# Shaping a minibinder against the helicase DHX37

The target was the ATP-binding domain of the probable human RNA helicase DHX37: MEAVAEHPIVIVCGETGSGKTTQVPQFLYEAGFSSEDSIIGVTEPRRVAAVAMSQRVAKEMNLSQRVVSYQIRYEGNVTEETRIKFMTDGVLLKEIQKDFLLLRYKVVIIDEAHERSVYTDILIGLLSRIVTLRAKRNLPLKLLIMSATLRVEDFTQNPRLFAKPPPV

The starting design was a 65-residue minibinder: QSQAIILLNILLELLANEKDERRRQKRLRIIMDAIRDSKLSRREKREYRREAREIVREARRRDRQ

The two are predicted to dock like this:
Amino acid sequence: MEAVAEHPIVIVCGETGSGKTTQVPQFLYEAGFSSEDSIIGVTEPRRVAAVAMSQRVAKEMNLSQRVVSYQIRYEGNVTEETRIKFMTDGVLLKEIQKDFLLLRYKVVIIDEAHERSVYTDILIGLLSRIVTLRAKRNLPLKLLIMSATLRVEDFTQNPRLFAKPPPV
Amino acid sequence: QSQAIILLNILLELLANEKDERRRQKRLRIIMDAIRDSKLSRREKREYRREAREIVREARRRDRQ
């Protein structure tokens, strides 16, 4: 968690089943990354995962789904109390079209980056640029990329995606 | 509007940098959807669609060399 506090873009590596999908949003919430009018967003490549993870995290934190919510195409339970929002990557792309800087978010997590979903690479490219623009406006956004792959170096050393390799 | 233009220009840049044809086609589809859903004029949408397709054609020509 120290790397998250010190860097705008962080890679989180862990095998499937390591608990990163459920635990990382909880740690960020407890560290205060959603204590104001800004939220933690988590993308999942599949609708079922977005719904299931919102339910599991809400249960583990003993919080209502009014606080730990999901949004998928045409369906969601997001409220004004939402602090952790699970969504499909396509939903986040649509939100970027409406608010390019994603000002409602303090942290965005791209989960399952190793699956290379239709939207994953595009979102990472967009978010890395959005993070820079928000830093220039003194409205920082943190980007976490969660992946199970051991080939993180091929990902982090791509200068077209990142001008500066993020810490792993 | 200006946010839409900024977004689309970045998407075209990402498309131009993609070396894998299969990913390139996926990115092209996403770009075409973003153009369709934008508030740009009919003329502006045509211009962006044309540029996206030209980027793919150029990339395919390079792949053959």
């Amino acid at each position: 968690m120290e790397a998250v506090a010190e860097h705008p873009i962080v890679i989180v590596c862990g095998e499937t089943g390591s608990g990163k999908t459920t635990q990382v949003p909880q740690f960020l919430y407890e560290a205060g990354f959603s204590s104001e009018d800004s939220i933690i967003g988590v993308t999942e490549p599949r609708r079922v995962a977005a719904v299931a993870m919102s339910q599991r995290v809400a249960k583990e934190m003993n919080l209502s789904q009014r606080v730990v919510s999901y949004q998928i195409r045409y369906e969601g339970n997001v409220t004004e109390e939402t602090r952790i929002k699970f969504m499909t990557d396509g939903v986040l792309l649509k939100e970027i079209q409406k608010d390019f800087l994603l000002l409602r978010y303090k942290v965005v997590i791209i989960d399952e980056a190793h699956e290379r979903s239709v939207y994953t690479d595009i979102l990472i490219g967009l978010l890395s640029r959005i993070v820079t623009l928000r830093a220039k406006r003194n409205l920082p956004l943190k980007l976490l990329i969660m992946s199970a792959t051991l080939r993180v170096e091929d990902f982090t050393q791509n200068p077209r995606l990142f001008a500066k390799p993020p810490p792993v | 509007q200006s946010q839409a233009i900024i977004l689309l220009n970045i998407l075209l840049e990402l498309l131009a940098n993609e070396k894998d044809e299969r990913r390139r086609q996926k990115r092209l589809r996403i770009i075409m959807d973003a153009i369709r859903d934008s508030k740009l004029s009919r003329r502006e949408k045509r211009e962006y669609r044309r540029e996206a397709r030209e980027i793919v054609r150029e990339a395919r020509r390079r792949d053959r060399q």

The target site was largely helical, with hydrophobic residues such as Phe100, Val118, Ile122 and Leu126 alongside the charged Lys94, Asp121, Arg129 and Arg160. None of the binders was made or assayed; all structures and binding effects were computed. Each mutant was built from, and compared with, the best design so far, called the incumbent.

## Helices 1 and 2

The first mutant put alanine in place of Asn17 in binder helix 1 and methionine in place of Arg27 in helix 2. The starting design had no reliable placement from which to read contacts. With these mutations, the complex was predicted to be far more stable, and the mutant became the incumbent. Ala17 lay against target Arg160, and Met27 against target Ile122. Removing a charge beside isoleucine plausibly helped, though neither mutation was tried alone.

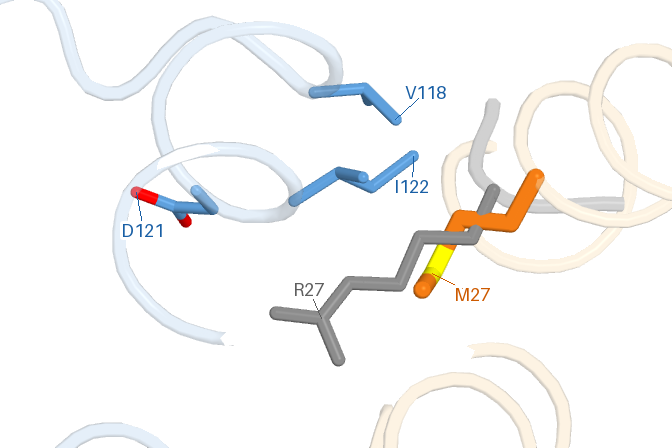
Methionine (new, orange) in place of binder Arg27 (old, gray), with target Val118, Asp121 and Ile122 (blue). Each close-up shows one of several predicted models, with close polar atoms joined by dashes; the discussion ignores those that don't recur across predictions.

Next, glutamate replaced Gln3, leucine Ala17 and tyrosine Met27, residues that had touched target Phe100, Arg160 and Ile122, respectively. The combination hurt predicted binding. Tyr27 reached target Val118 and Ile122, but Leu17 only grazed the target, and binder Leu11 lost target Leu126. The larger side chains may have fitted poorly.

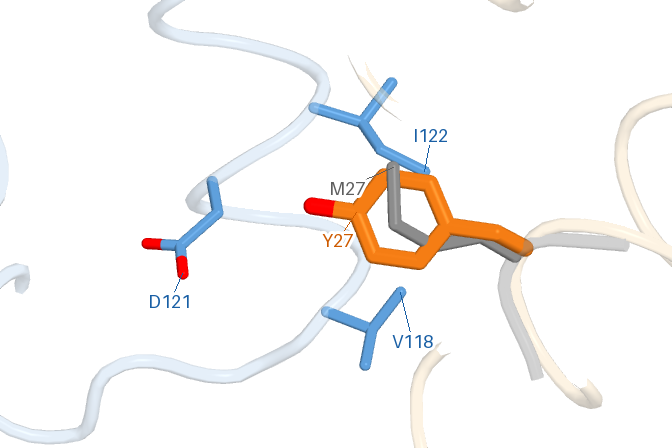
Tyrosine in place of binder Met27, with target Val118, Asp121 and Ile122.

Another mutant carried histidine in place of Ile6, glutamate in place of Ala17 and tryptophan in place of Ile30. On the target, the first had touched Phe100, the second Arg160, and the third Tyr119 and Ile122. Binding was expected to fall sharply. Glu17 formed a salt bridge with target Arg160, while Trp30 traded target Tyr119 for Leu93, Lys94 and Gln97. Its bulk may have shifted the binder, whose Glu18 now approached the like-charged target Asp121.

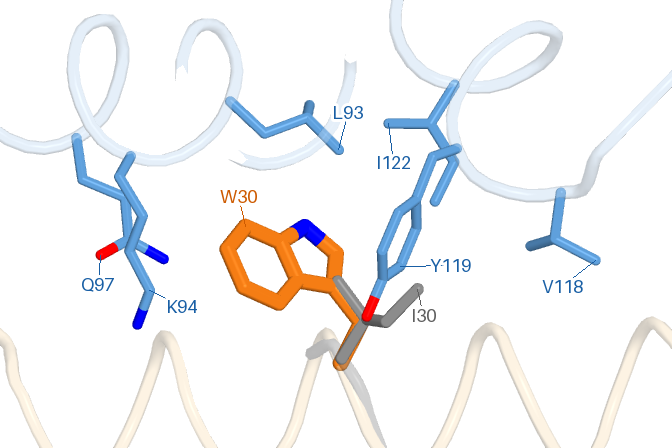
Tryptophan in place of binder Ile30, with target Leu93, Lys94, Gln97, Tyr119 and Ile122.

Methionine in place of Ile6 and asparagine in place of Ala17 again altered the residues facing target Phe100 and Arg160. The pair did essentially nothing to predicted binding. Both contacts survived, and a backbone hydrogen bond from Asn17 to target Arg160 brought no evident gain.

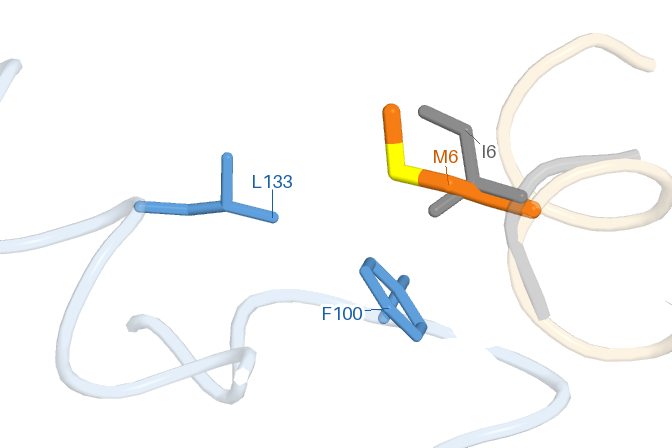
Methionine in place of binder Ile6, with target Phe100 and Leu133.

Phenylalanine then replaced Ile6, beside target Phe100, and glutamate replaced Arg23 in helix 2. That arginine had engaged three target residues: Asp121 by a salt bridge, Arg116 by a hydrogen bond to its backbone, and Val118 by packing. This mutant was predicted to bind far less strongly and could not be placed reliably. Repulsion between Glu23 and target Asp121 was a likely cause, although Phe6 may have contributed.

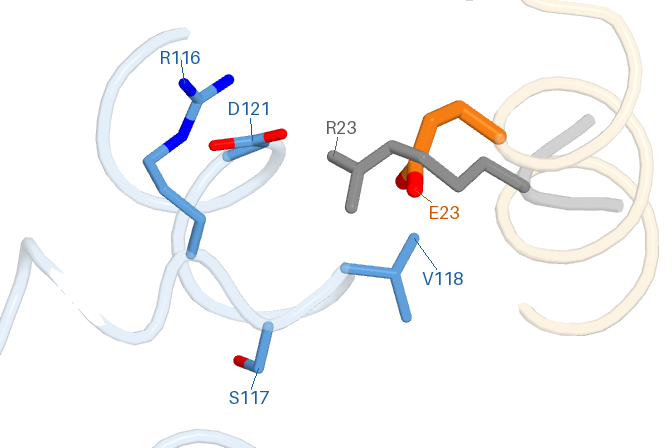
Glutamate in place of binder Arg23, with target Arg116, Ser117, Val118 and Asp121.

## Around target Gln97 and Phe100

Leucine in place of Ala17, which touched target Arg160, was paired with threonine in place of Ala34, a helix 2 residue that scarcely reached target Gln97. The modelled complex was less stable. Thr34 hydrogen-bonded to that glutamine and Leu17 retained the arginine, but binder Leu14 exchanged target Ile122 for Arg160, possibly sacrificing useful hydrophobic packing.

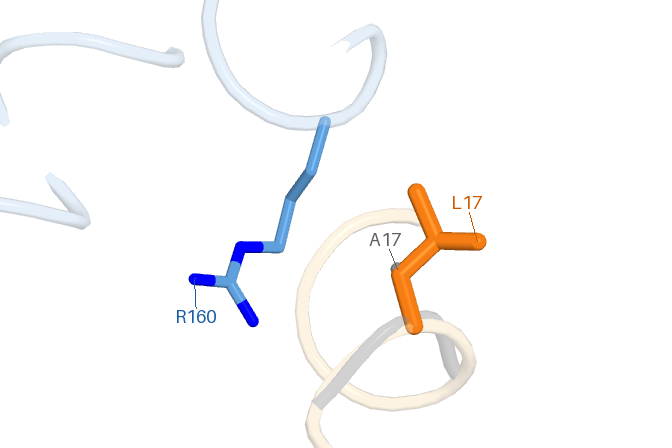
Leucine in place of binder Ala17, with target Arg160.

Tyrosine in place of Leu11 and glutamine in place of Ala17 changed helix 1 residues resting on target Leu126 and Arg160. This hurt computed binding. Tyr11 made broader contacts, including a hydrogen bond to target Gln97, and Gln17 bonded to target Asn158. However, binder Ile30 lost target Ile122, perhaps displaced by the aromatic ring.

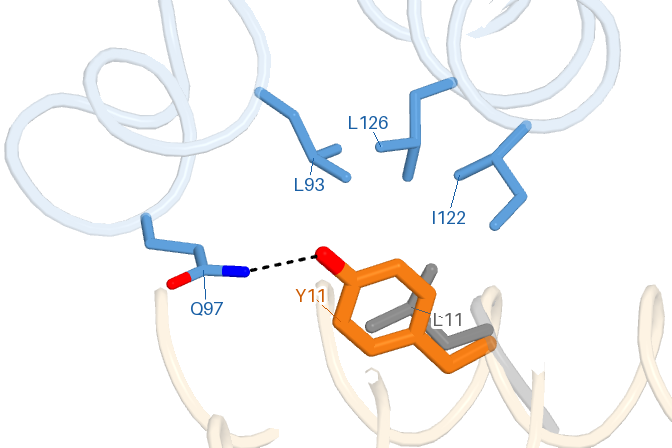
Tyrosine in place of binder Leu11, with target Leu93, Gln97, Ile122 and Leu126.

Methionine was then tried alone in place of Ile6, the neighbor of target Phe100. Binding was expected to stay level with the incumbent, which was retained. Met6 also reached target Leu133, but either flexible methionine or branched isoleucine apparently sufficed here.

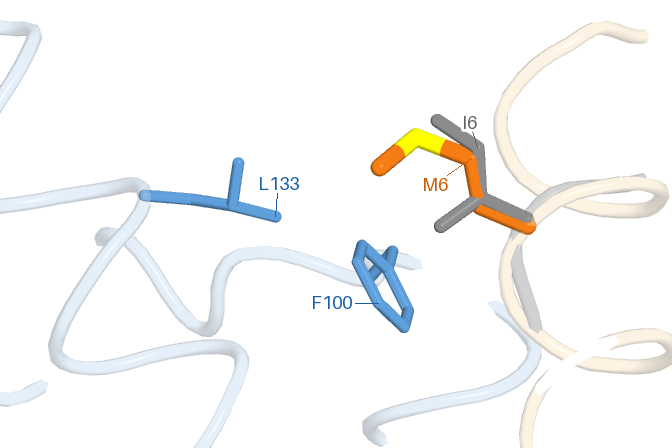
Methionine in place of binder Ile6, with target Phe100 and Leu133.

Valine in place of Ala34 enlarged the side chain that skimmed target Gln97. Its predicted effect was a slight improvement, and it was carried forward. Val34 packed against the glutamine, suggesting that its extra methyl groups filled a small gap.

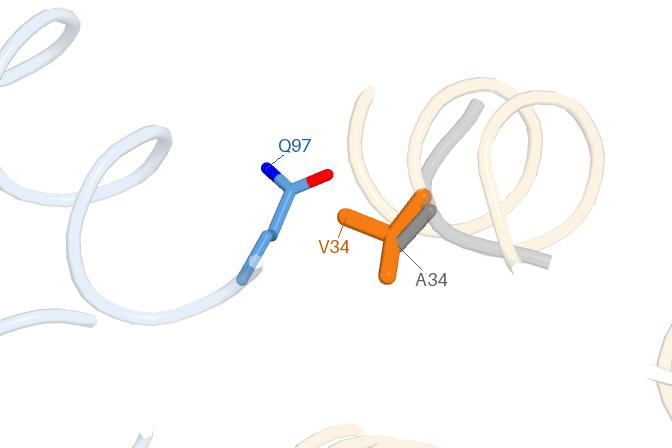
Valine in place of binder Ala34, with target Gln97.

## The face of helix 1 and its surroundings

Aspartates replaced Ile10 and Ala17, and tryptophan replaced the loop residue Lys19. Ile10 had packed against target Phe100, Leu126 and Arg129, while the other two lay by target Arg160. The mutant was predicted to bind much more weakly. The aspartates formed salt bridges with those arginines, but position 10 lost target Phe100, and Trp19 found no lasting partner. The ion pairs probably could not repay the cost of drawing charges out of water.

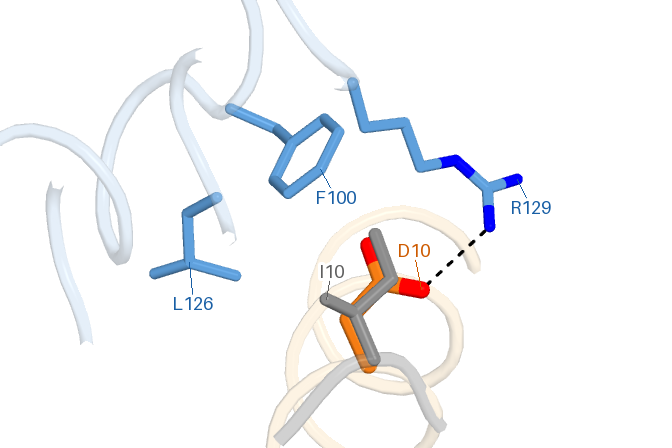
Aspartate in place of binder Ile10, with target Phe100, Leu126 and Arg129.

Alanine in place of the same Ile10 was combined with tryptophan in place of Lys26 and threonine in place of Val34, which had touched target Val118 and Gln97, respectively. The computed complex was far less stable. No dependable pose emerged, so contacts could not explain the loss.

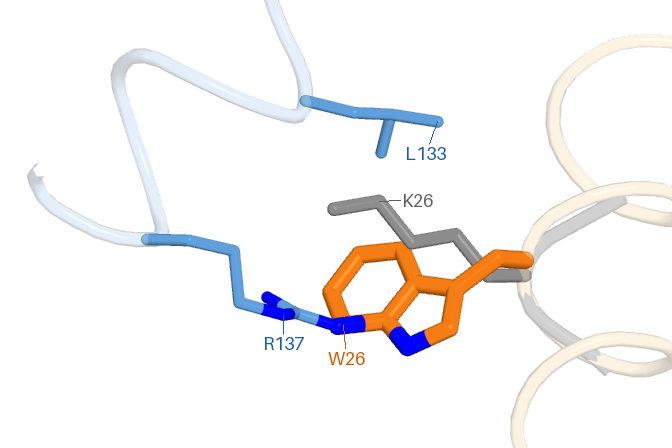
Tryptophan in place of binder Lys26, with the old binder overlaid on the new pose and target Leu133 and Arg137 drawn.

Glycine then replaced Gln3, methionine Ile6 and glutamate Lys26. The first two had touched target Phe100, with Gln3 hydrogen-bonding to its backbone, and Lys26 had touched target Val118. Together they helped predicted binding slightly, and all three were kept. Gly3 gave up the hydrogen bond, Met6 and Glu26 retained their partners, and binder Leu7 gained target Ile96. The helix may have settled closer, but no single mutation could be credited.

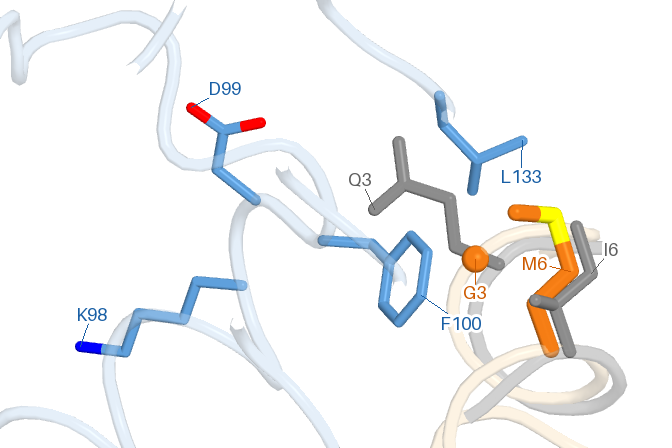
Glycine and methionine in place of binder Gln3 and Ile6, with target Lys98, Asp99, Phe100 and Leu133.

Threonine in place of Ile10 came with proline in place of Lys19 and glutamate in place of Asp37. Ile10 had still spanned target Phe100, Leu126 and Arg129, Lys19 had no steady partner, and Asp37 had paired with target Lys94. Binding was expected to decrease. Glu37 kept the salt bridge and Pro19 met target Arg160, but Thr10 lost target Phe100, suggesting that it was too short or too polar.

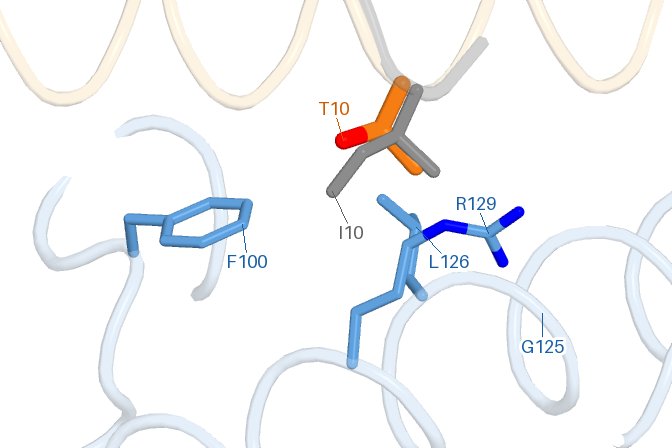
Threonine in place of binder Ile10, with target Phe100, Gly125, Leu126 and Arg129.

In another mutant, tyrosine replaced that isoleucine, serine replaced Leu14 and valine replaced Met27. Leu14 had covered target Ile122 and Gly125, and Met27 target Val118 and Ile122. The effect was to reduce modelled binding. Tyr10 hydrogen-bonded to the target backbone but left target Phe100, Ser14 made no lasting contact, and Val27 only brushed its partners. Binder Leu7 also lost contacts, so diminished hydrophobic packing was a likely cause.

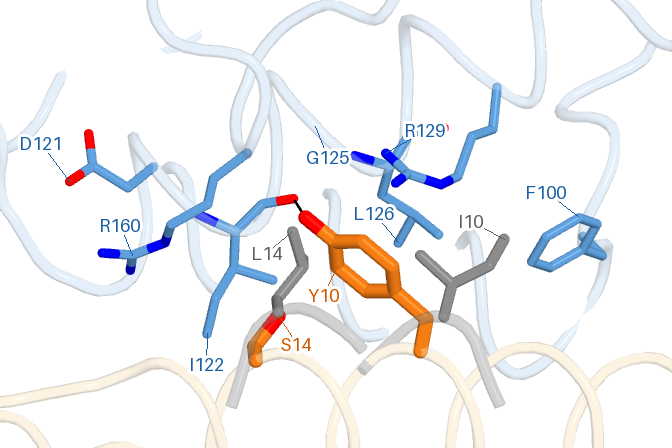
Tyrosine and serine in place of binder Ile10 and Leu14, with target Phe100, Ile122, Gly125, Leu126 and Arg129.

## The contact helices and helix 3

Methionine replaced Leu11, which lay on target Ile122 and Leu126; glutamate replaced Asp37, the partner of target Lys94; and arginine replaced Glu54, outside the interface in helix 3. The complex was predicted to be about as stable as before, and the incumbent stayed. Met11 retained target Ile122 alone and Glu37 preserved the salt bridge, apparently enough for these conservative exchanges to be tolerated.

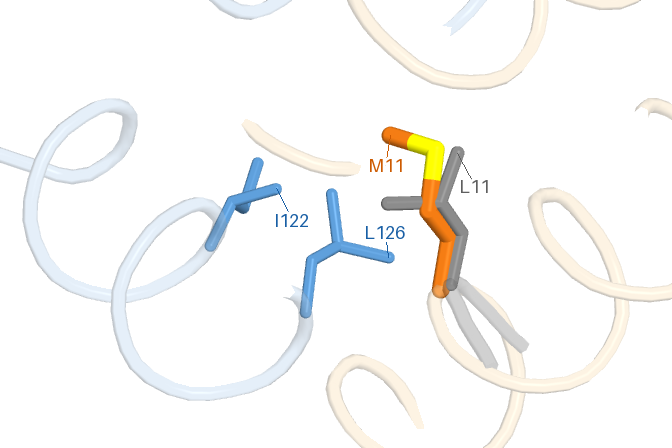
Methionine in place of binder Leu11, with target Ile122 and Leu126.

Glutamate in place of Arg42 reversed a helix 3 charge that had no persistent target contact. Predicted stability was essentially unchanged, and the mutation was not kept. Glu42 likewise found no partner, which probably explained its neutrality.

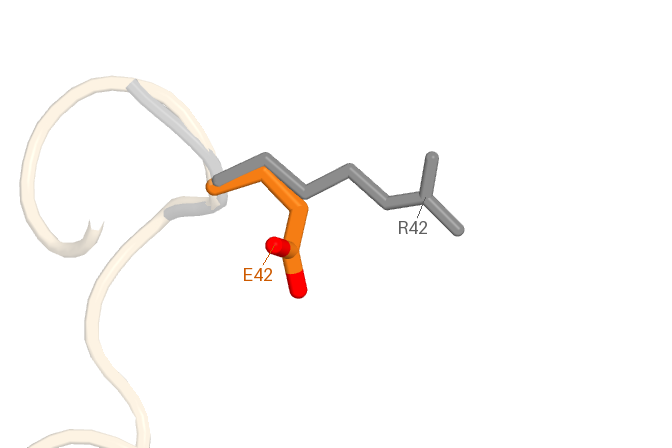
Glutamate in place of binder Arg42, with no target residue near enough to draw.

## What the target wants from a binder

The best design carried Gly3, Met6, Ala17, Glu26, Met27 and Val34. It was predicted to bind far better than the start, with moderate confidence in its interface: QSGAIMLLNILLELLAAEKDERRRQEMLRIIMDVIRDSKLSRREKREYRREAREIVREARRRDRQ

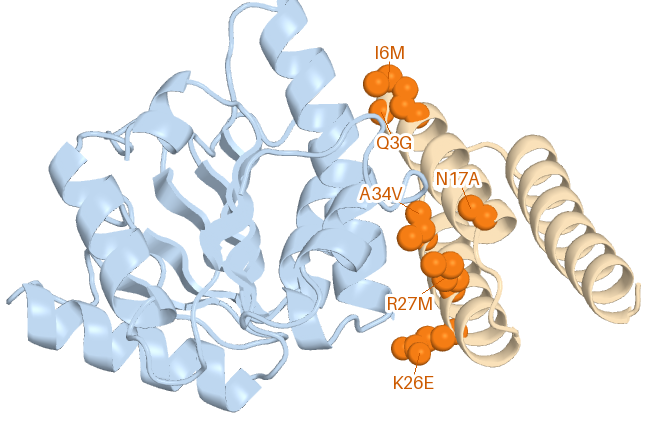
The final complex, with the target pale blue, the binder pale orange and side chains differing from the start as orange spheres.

The predictions favored a hydrophobic, nonaromatic face across two binder helices. Met6, Leu7 and Ile10 gathered around target Phe100, while Leu11, Leu14, Met27 and Ile30 surrounded target Ile122. Compact side chains suited the margins, with Ala17 against target Arg160 and Val34 against target Gln97. Complementary charges completed the interface: binder Glu13, Glu18, Arg23 and Asp37 paired with target Arg129, Arg160, Asp121 and Lys94, respectively.

The predictions disfavored mutants that replaced binder Ile10, reversed the charge of Arg23, shortened Leu14 and Met27, or put aromatic rings at positions 11, 27 or 30, although each of these came with other mutations. New hydrogen bonds and salt bridges were generally a poor trade for hydrophobic packing.